The target is a polyhydroxyalkanoic acid system family protein from an unclassified Sphingomonas: MTEPIRIDLPHQLGTAGARARVDGAMADIERRLPAAKLADRRWAGDTLFVTVEMMGQKLATRADIHDSRVHLEIELPAILALFASRIREKIAKEGPKLLA

The starting binder is a nanobody: EVQLVESGGGLVQPGGSLRLSCAASGFSILDYPIAWFRQAPGKEREGVSGINARSGVTYYADSVKGRFTISSDNAKNTVYLQMNSLRPEDTAVYYCARLELDLGPFSYTLEATYWGKGTLVTVSS

The predicted pose of the binder on its target:
């Protein structure tokens, strides 16, 4: 079983503010990653589920919105799991900028 | 100079085992994932297994899961593919390759940019 990437992104926006910022970030991702498609996007309470499809790969993601953090879980396709550390570092570096 | 040298191929009966070696030089296997590919006669080259020696993460194609095991000896800068329960359809030239992931701000590229010359595995009665 491939373990998903789990990342906590701190913020000071409150739950409503962070949720709005995450919705805006989804639009930015589609603009910034034109080869990527955001499929099956839905909210269940304060949890966002989305599948990122790019280059024939599907990355099932969830974002749990909390008052002072967002918890991300990202399932990587098996071949990309070989690079999980690099992908995690990229998200940990860039993710908080979207919530600042 | 980056080099990958495969060894350990040969003729084996169905149900048998072989262990392939991929000796790397010019770079550390701790810095780049290594993968095995194979190409059977008349077929396209396909991925078999891969390893990130630093993290220990491994990948297996569905056709070899449970039969093949990838491992590394970091002191020897070498990756191994233990092939058990071999079948005639495993007959192929096996190559090891260095994988690279280039992460752009809005893109990524996964490539196998350095290859060995391959080692032949024949599984036949």
């Amino acid at each position: 079983m491939t373990e998903p990437i789990r990342i906590d992104l701190p913020h000071q926006l409150g739950t409503a503010g962070a949720r709005a910022r995450v919705d805006g970030a989804m639009a930015d991702i589609e603009r910034r990653l034109p080869a990527a498609k955001l499929a099956d996007r839905r909210w269940a309470g304060d949890t966002l589920f989305v599948t990122v499809e790019m280059m024939g790969q599907k990355l099932a993601t969830r974002a749990d919105i909390h008052d002072s953090r967002v918890h991300l879980e990202i399932e990587l396709p098996a071949i990309l799991a070989l690079f999980a550390s690099r992908i995690r570092e990229k998200i940990a570096k860039e993710g908080p900028k979207l919530l600042a | 100079e980056v080099q990958l040298v495969e060894s350990g191929g040969g003729l084996v009966q169905p149900g048998g085992s072989l262990r392939l070696s991929c000796a790397a030089s010019g770079f550390s296997i701790l810095d780049y994932p290594i993968a095995w590919f194979r190409q059977a006669p008349g077929k396209e080259r396909e991925g078999v297994s891969g390893i990130n020696a630093r993290s220990g993460v491994t990948y297996y194609a569905d056709s070899v899961k449970g039969r093949f095991t990838i491992s590394s000896d970091n002191a020897k800068n070498t990756v191994y593919l233990q092939m058990n329960s071999l079948r005639p359809e495993d007959t192929a030239v096996y190559y090891c390759a260095r994988l690279e992931l280039d992460l752009g701000p809005f893109s990524y590229t996964l490539e196998a940019t350095y290859w060995g010359k391959g080692t032949l595995v024949t599984v036949s009665s």

The site centres on the target's helical stretch from Ala78 to Lys90, with Leu33, Met54 and Met55 alongside. Numbering is sequential along each chain rather than by an antibody scheme, and all mutations are in the binder. Every structure here is a computed model, and every binding outcome a prediction drawn from it.

Binder Tyr59 lies against target Ala78, Ile79 and Leu82, Leu103 against Arg86 and Lys90, and Phe106 against Arg32 and Leu33. What follows from mutating tyrosine 59 to lysine, leucine 103 and neighbouring glycine 104 to glutamine, and phenylalanine 106 to leucine? The modelled interaction gets much weaker, with no reliable pose. Replacing hydrophobic contacts with polar groups may be responsible.

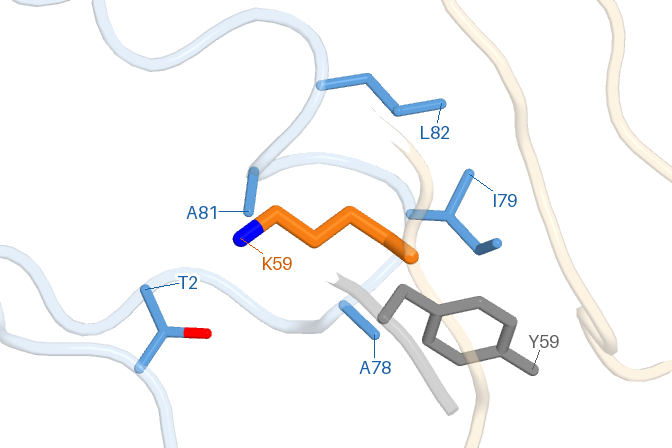
Tyrosine 59 to lysine near target Ala78, Ile79 and Leu82, with the old side chain gray, the new orange and the target blue. Each close-up shows one of several predicted models, with close polar atoms joined by dashes; some don't hold up in repeat predictions, and the text doesn't count them.

What about leucine 101 to tryptophan, proline 105 to glutamate, and both serine 107 and tyrosine 108 to methionine? Leu101 touches target Phe83 and Ile87, and Tyr108 covers Met54, Met55 and Leu80. Predicted binding falls sharply, and the binder's placement is uncertain. Tryptophan may be too bulky here.

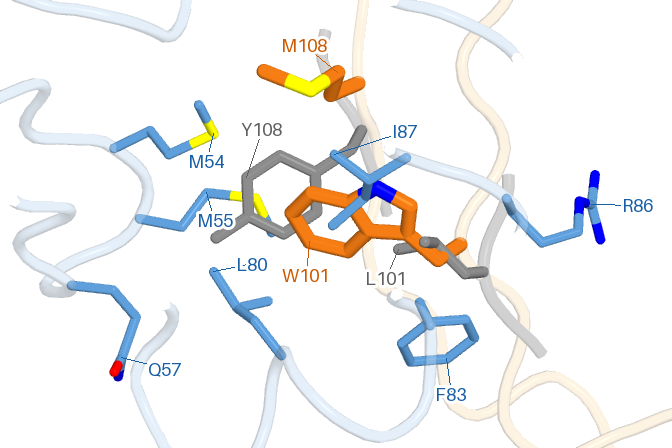
Leucine 101 to tryptophan and tyrosine 108 to methionine, with target Met54, Met55, Phe83 and Ile87.

How does leucine 101 to tyrosine fare against target Phe83, alongside isoleucine 51 to phenylalanine, glycine 104 to lysine and phenylalanine 106 to leucine? Ile51 and Gly104 only graze the target. The modelled interaction is far weaker, so the starting design remains the incumbent, the best so far. No dependable structure emerges to show why.

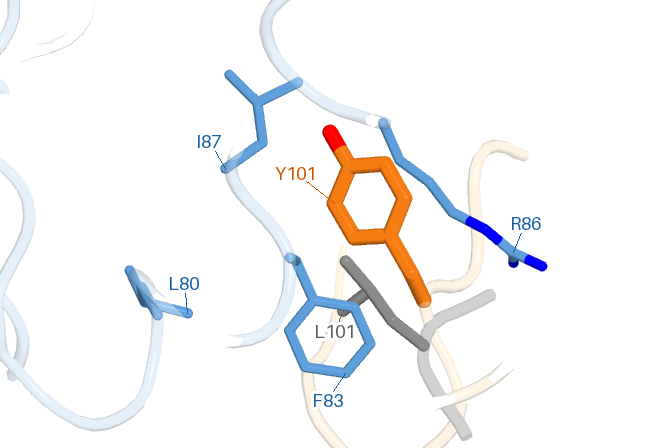
Leucine 101 to tyrosine beside target Phe83, Arg86 and Ile87.

What if the step combines glycine 50 to alanine, serine 55 to glutamate, and both leucine 101 and proline 105 to isoleucine? Of these, only Leu101 makes substantial contact, though Gly50 brushes target Leu82. The modelled interaction gets stronger, and all four carry forward. Ala50 meets target Leu82, Glu55 hydrogen-bonds to Ser85, Ile101 keeps Phe83, and Ile105 reaches Glu94. Filling a small gap and adding a polar contact could both help.

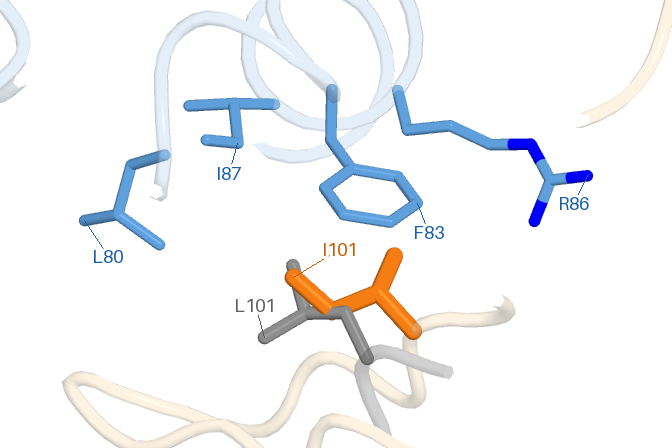
Leucine 101 to isoleucine beside target Phe83, Arg86 and Ile87.

Binder Pro33 rests on target Leu82 and Phe83, and Val57 on Ala81 and Leu82. What do proline 33 to threonine and valine 57 to alanine do? They strengthen the modelled interaction, giving a new incumbent. Both positions keep their packing, and Thr33 adds a hydrogen bond to the backbone of target Leu82. Proline cannot donate such a bond, which may explain the gain.

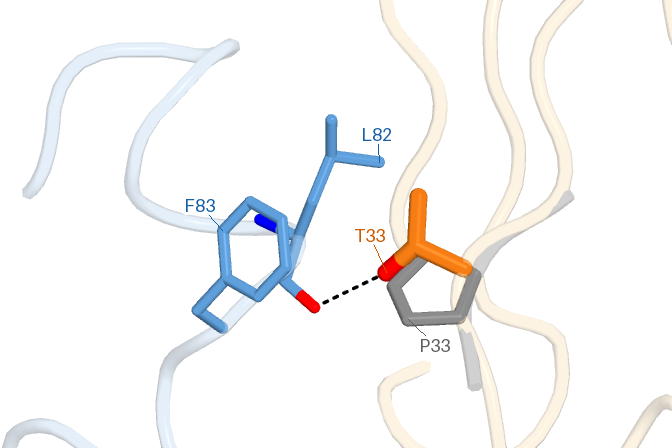
Proline 33 to threonine beside target Leu82 and Phe83.

Binder positions 33, 50, 55 and 101 now line the target from Leu82 to Arg86. What comes of threonine 33 to proline, alanine 50 to glycine, glutamate 55 to glycine and isoleucine 101 to leucine? A much weaker modelled interaction results. Leu101 regains target Ile87, but the hydrogen bonds from 33 and 55 vanish and position 50 loses its packing, probably a greater cost.

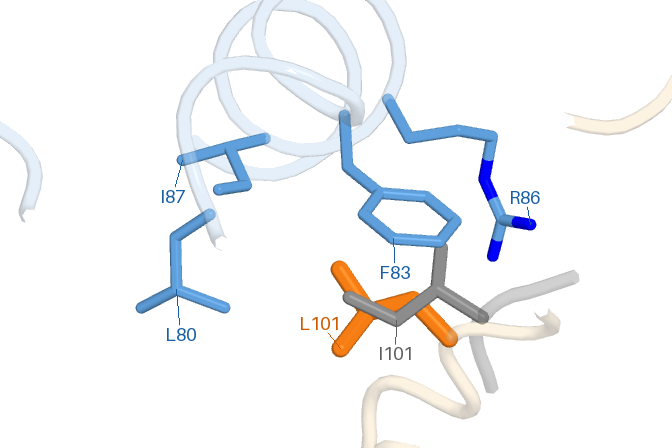
Isoleucine 101 to leucine with target Phe83, Arg86 and Ile87.

And with only glutamate 55 to glycine and isoleucine 101 to leucine, at the contacts with target Ser85 and Phe83? Predicted binding is again far weaker, with no trustworthy pose. Glycine has no side chain to reach Ser85, though either mutation could contribute.

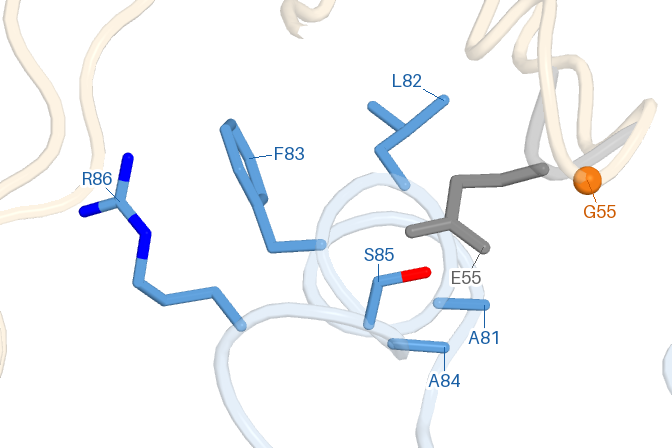
Glutamate 55 to glycine near target Ala84 and Ser85.

Around target Ala81, Leu82 and Phe83, what is the effect of threonine 33 to phenylalanine, alanine 57 to leucine, glutamate 100 to leucine and isoleucine 101 to threonine? The modelled interaction weakens greatly, and the pose becomes uncertain. Larger side chains at 33 and 57 may crowd the helix.

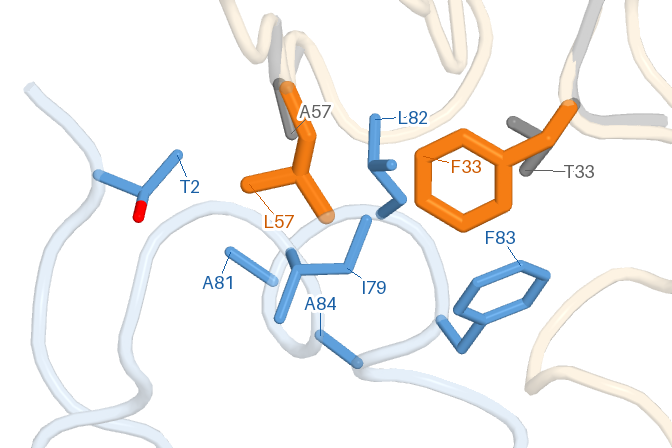
Threonine 33 to phenylalanine and alanine 57 to leucine, overlaid on the incumbent's pose near target Ala81, Leu82 and Phe83.

Binder Tyr32 has no lasting target contact, while Ile101 touches Phe83. What happens with tyrosine 32 to histidine and isoleucine 101 to leucine? Predicted binding drops steeply. Leu101 adds target Ile87, but binder Phe106 loses Ala36, Val52 and Met54. Isoleucine's branching near the backbone may help shape the CDR3 loop, although an effect of histidine cannot be excluded.

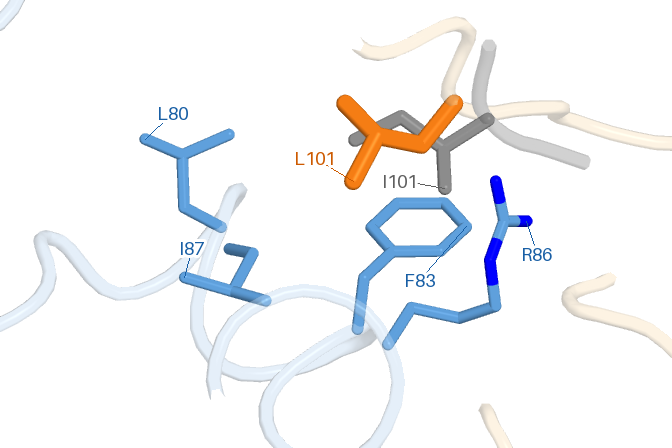
Isoleucine 101 to leucine among target Leu80, Phe83 and Ile87.

Binder Leu99 touches target Phe83, Leu103 spans Arg86, Ile87 and Lys90, Ile105 meets Leu33, and Tyr108 covers Met55, Gln57 and Leu80. How does the design respond to mutating leucine 99, leucine 103 and tyrosine 108 to phenylalanine, with isoleucine 105 to valine? Its modelled interaction becomes much weaker, without a settled pose. Rigid rings may not fit where the leucines sit.

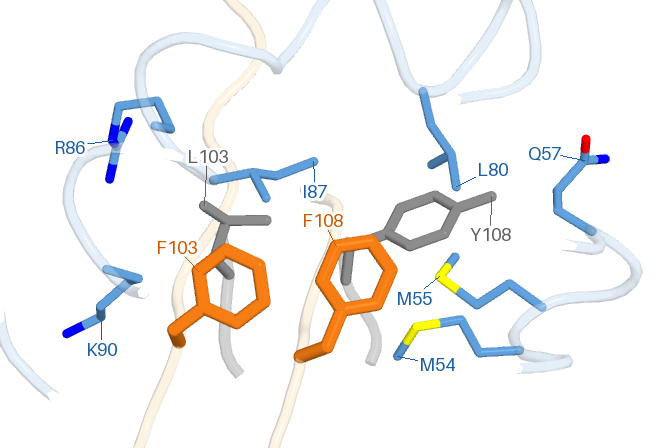
Tyrosine 108 and leucine 103 to phenylalanine, with target Met55, Leu80, Arg86 and Lys90.

What of serine 28 to threonine, threonine 58 to isoleucine, and both serine 107 and glutamate 111 to arginine? Thr58 skims target Ala78 and Leu82, Ser107 skims Met54 and Met55, and the others make no steady contact. The modelled interaction gets stronger, and this design becomes the incumbent. The contacts are essentially unchanged and do not explain the gain.

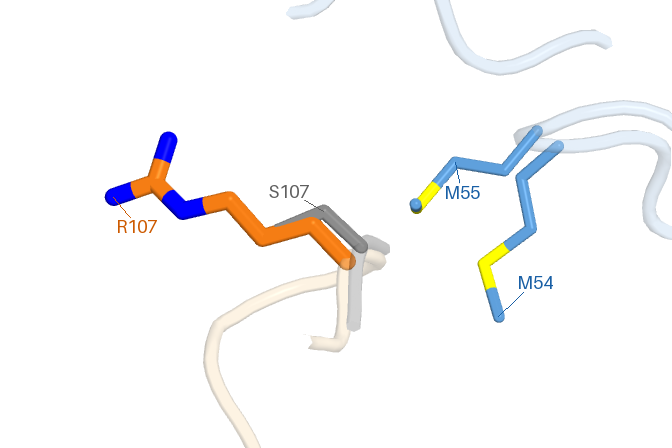
Serine 107 to arginine near target Met54 and Met55.

Binder Thr33, Glu55 and Ile101 all hydrogen-bond to the target helix, which Ile58 only brushes. Where do threonine 33 to proline, glutamate 55 to serine, isoleucine 58 to threonine and isoleucine 101 to leucine lead? They lead to a weaker modelled interaction. The backbone bond to target Arg86 survives, but those to Leu82 and Ser85 go, a plausible cause.

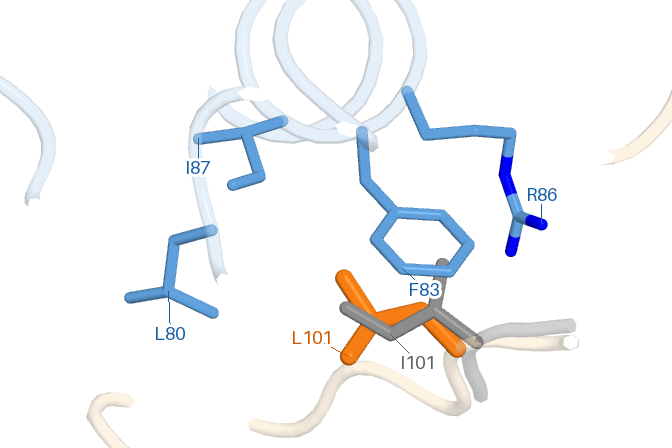
Isoleucine 101 to leucine next to target Phe83, Arg86 and Ile87.

Binder Tyr59, Leu99, Leu103 and Leu110 pack along the target between Ala78 and Lys90. What follows tyrosine 59 to asparagine, leucine 99 to lysine, leucine 103 to phenylalanine and leucine 110 to methionine? Binding is predicted to be far weaker, and no reliable pose is found. A charge beside target Phe83 and the loss of the tyrosine ring are likely liabilities.

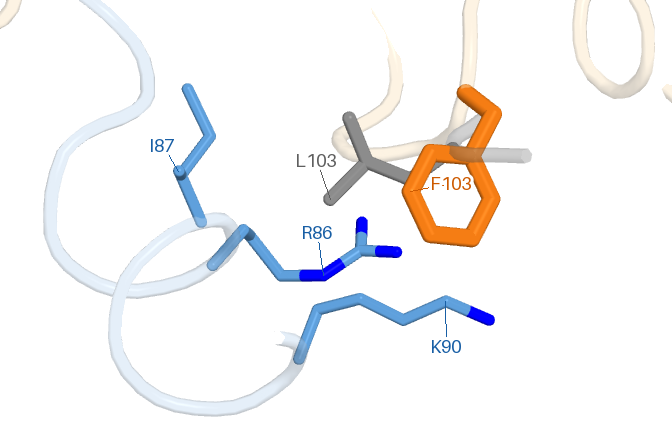
Leucine 103 to phenylalanine, overlaid on the incumbent's pose near target Arg86, Ile87 and Lys90.

Binder Phe106 now nestles among target Ile29, Leu33, Ala36, Val52 and Met54. What if phenylalanine 106 to glycine joins threonine 33 to alanine and glutamate 55 to glycine at the helix, plus leucine 30 to isoleucine outside the interface? The modelled interaction gets weaker. Gly106 scarcely reaches the target, and the hydrogen bonds from 33 and 55 disappear, so the cost is probably shared.

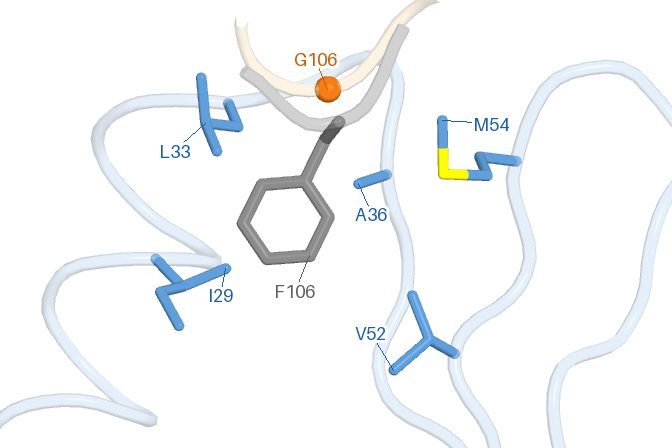
Phenylalanine 106 to glycine among target Ile29, Leu33, Val52 and Met54.

Binder Ile105 now grazes target Leu33, and Leu110 touches Ile79 and Phe83. What do isoleucine 105 to phenylalanine and leucine 110 to methionine bring? The modelled interaction holds about level, and the incumbent stays. Phe105 packs against target Ile29 and Leu33 while Met110 keeps leucine's partners, suggesting some tolerance for hydrophobic swaps.

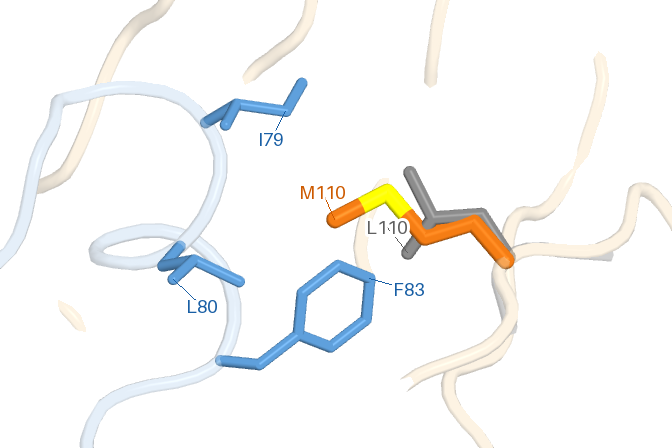
Leucine 110 to methionine beside target Ile79 and Phe83.

With Ile51 skirting target Leu82 and Phe106 in the hydrophobic patch around target Leu33, how do isoleucine 51 to glycine and phenylalanine 106 to histidine fare? The modelled interaction is much weaker and the pose uncertain. Histidine may be too polar for the patch, and glycine may loosen the nanobody's fold.

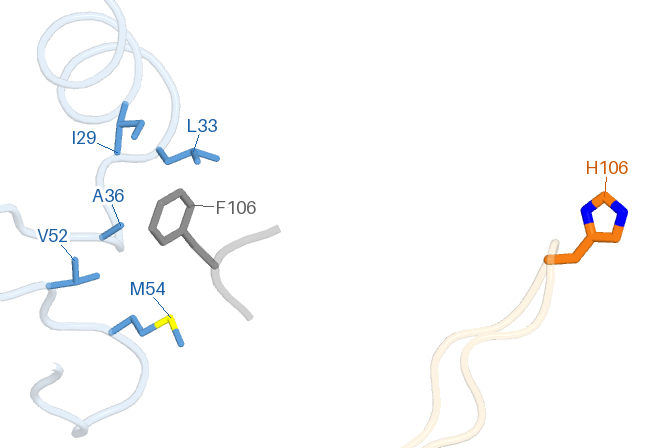
Phenylalanine 106 to histidine, overlaid on the incumbent's pose among target Leu33, Val52 and Met54.

The best design carries the mutations of the fourth, fifth and eleventh steps, and its modelled interaction is far stronger than the starting design's: EVQLVESGGGLVQPGGSLRLSCAASGFTILDYTIAWFRQAPGKEREGVSAINAREGAIYYADSVKGRFTISSDNAKNTVYLQMNSLRPEDTAVYYCARLEIDLGIFRYTLRATYWGKGTLVTVSS

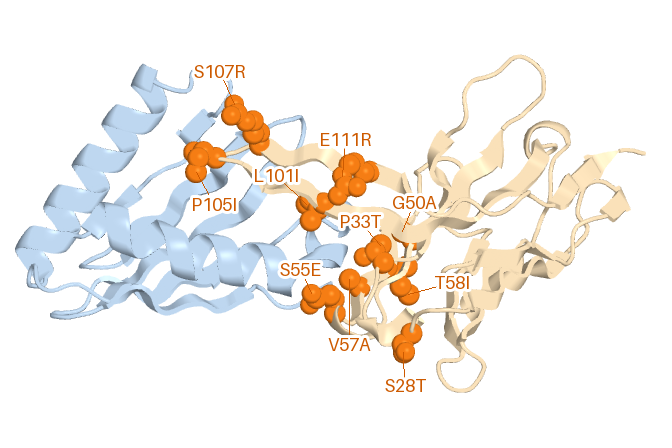
The final complex, with the target pale blue, the binder pale orange and side chains that differ from the start as orange spheres.

The predictions favor hydrophobic cover for the target helix: binder Ala50, Ala57 and Tyr59 around target Leu82, binder Leu99, Ile101 and Leu110 on Phe83, and binder Leu103 along Arg86, Ile87 and Lys90. They also favor hydrogen bonds from binder Thr33 and Asn52 to the backbone of target Leu82, and from Glu55 to target Ser85. Two binder aromatics complete the interface, Phe106 in the target's Leu33 patch and Tyr108 over Met54, Met55 and Leu80.

Because mutations come in groups, no single one is isolated as a cause. Still, the predictions argue against added bulk at binder positions 33, 57 and 103, replacing Ile101 even with leucine, shortening Glu55, and putting polar side chains at the hydrophobic contacts.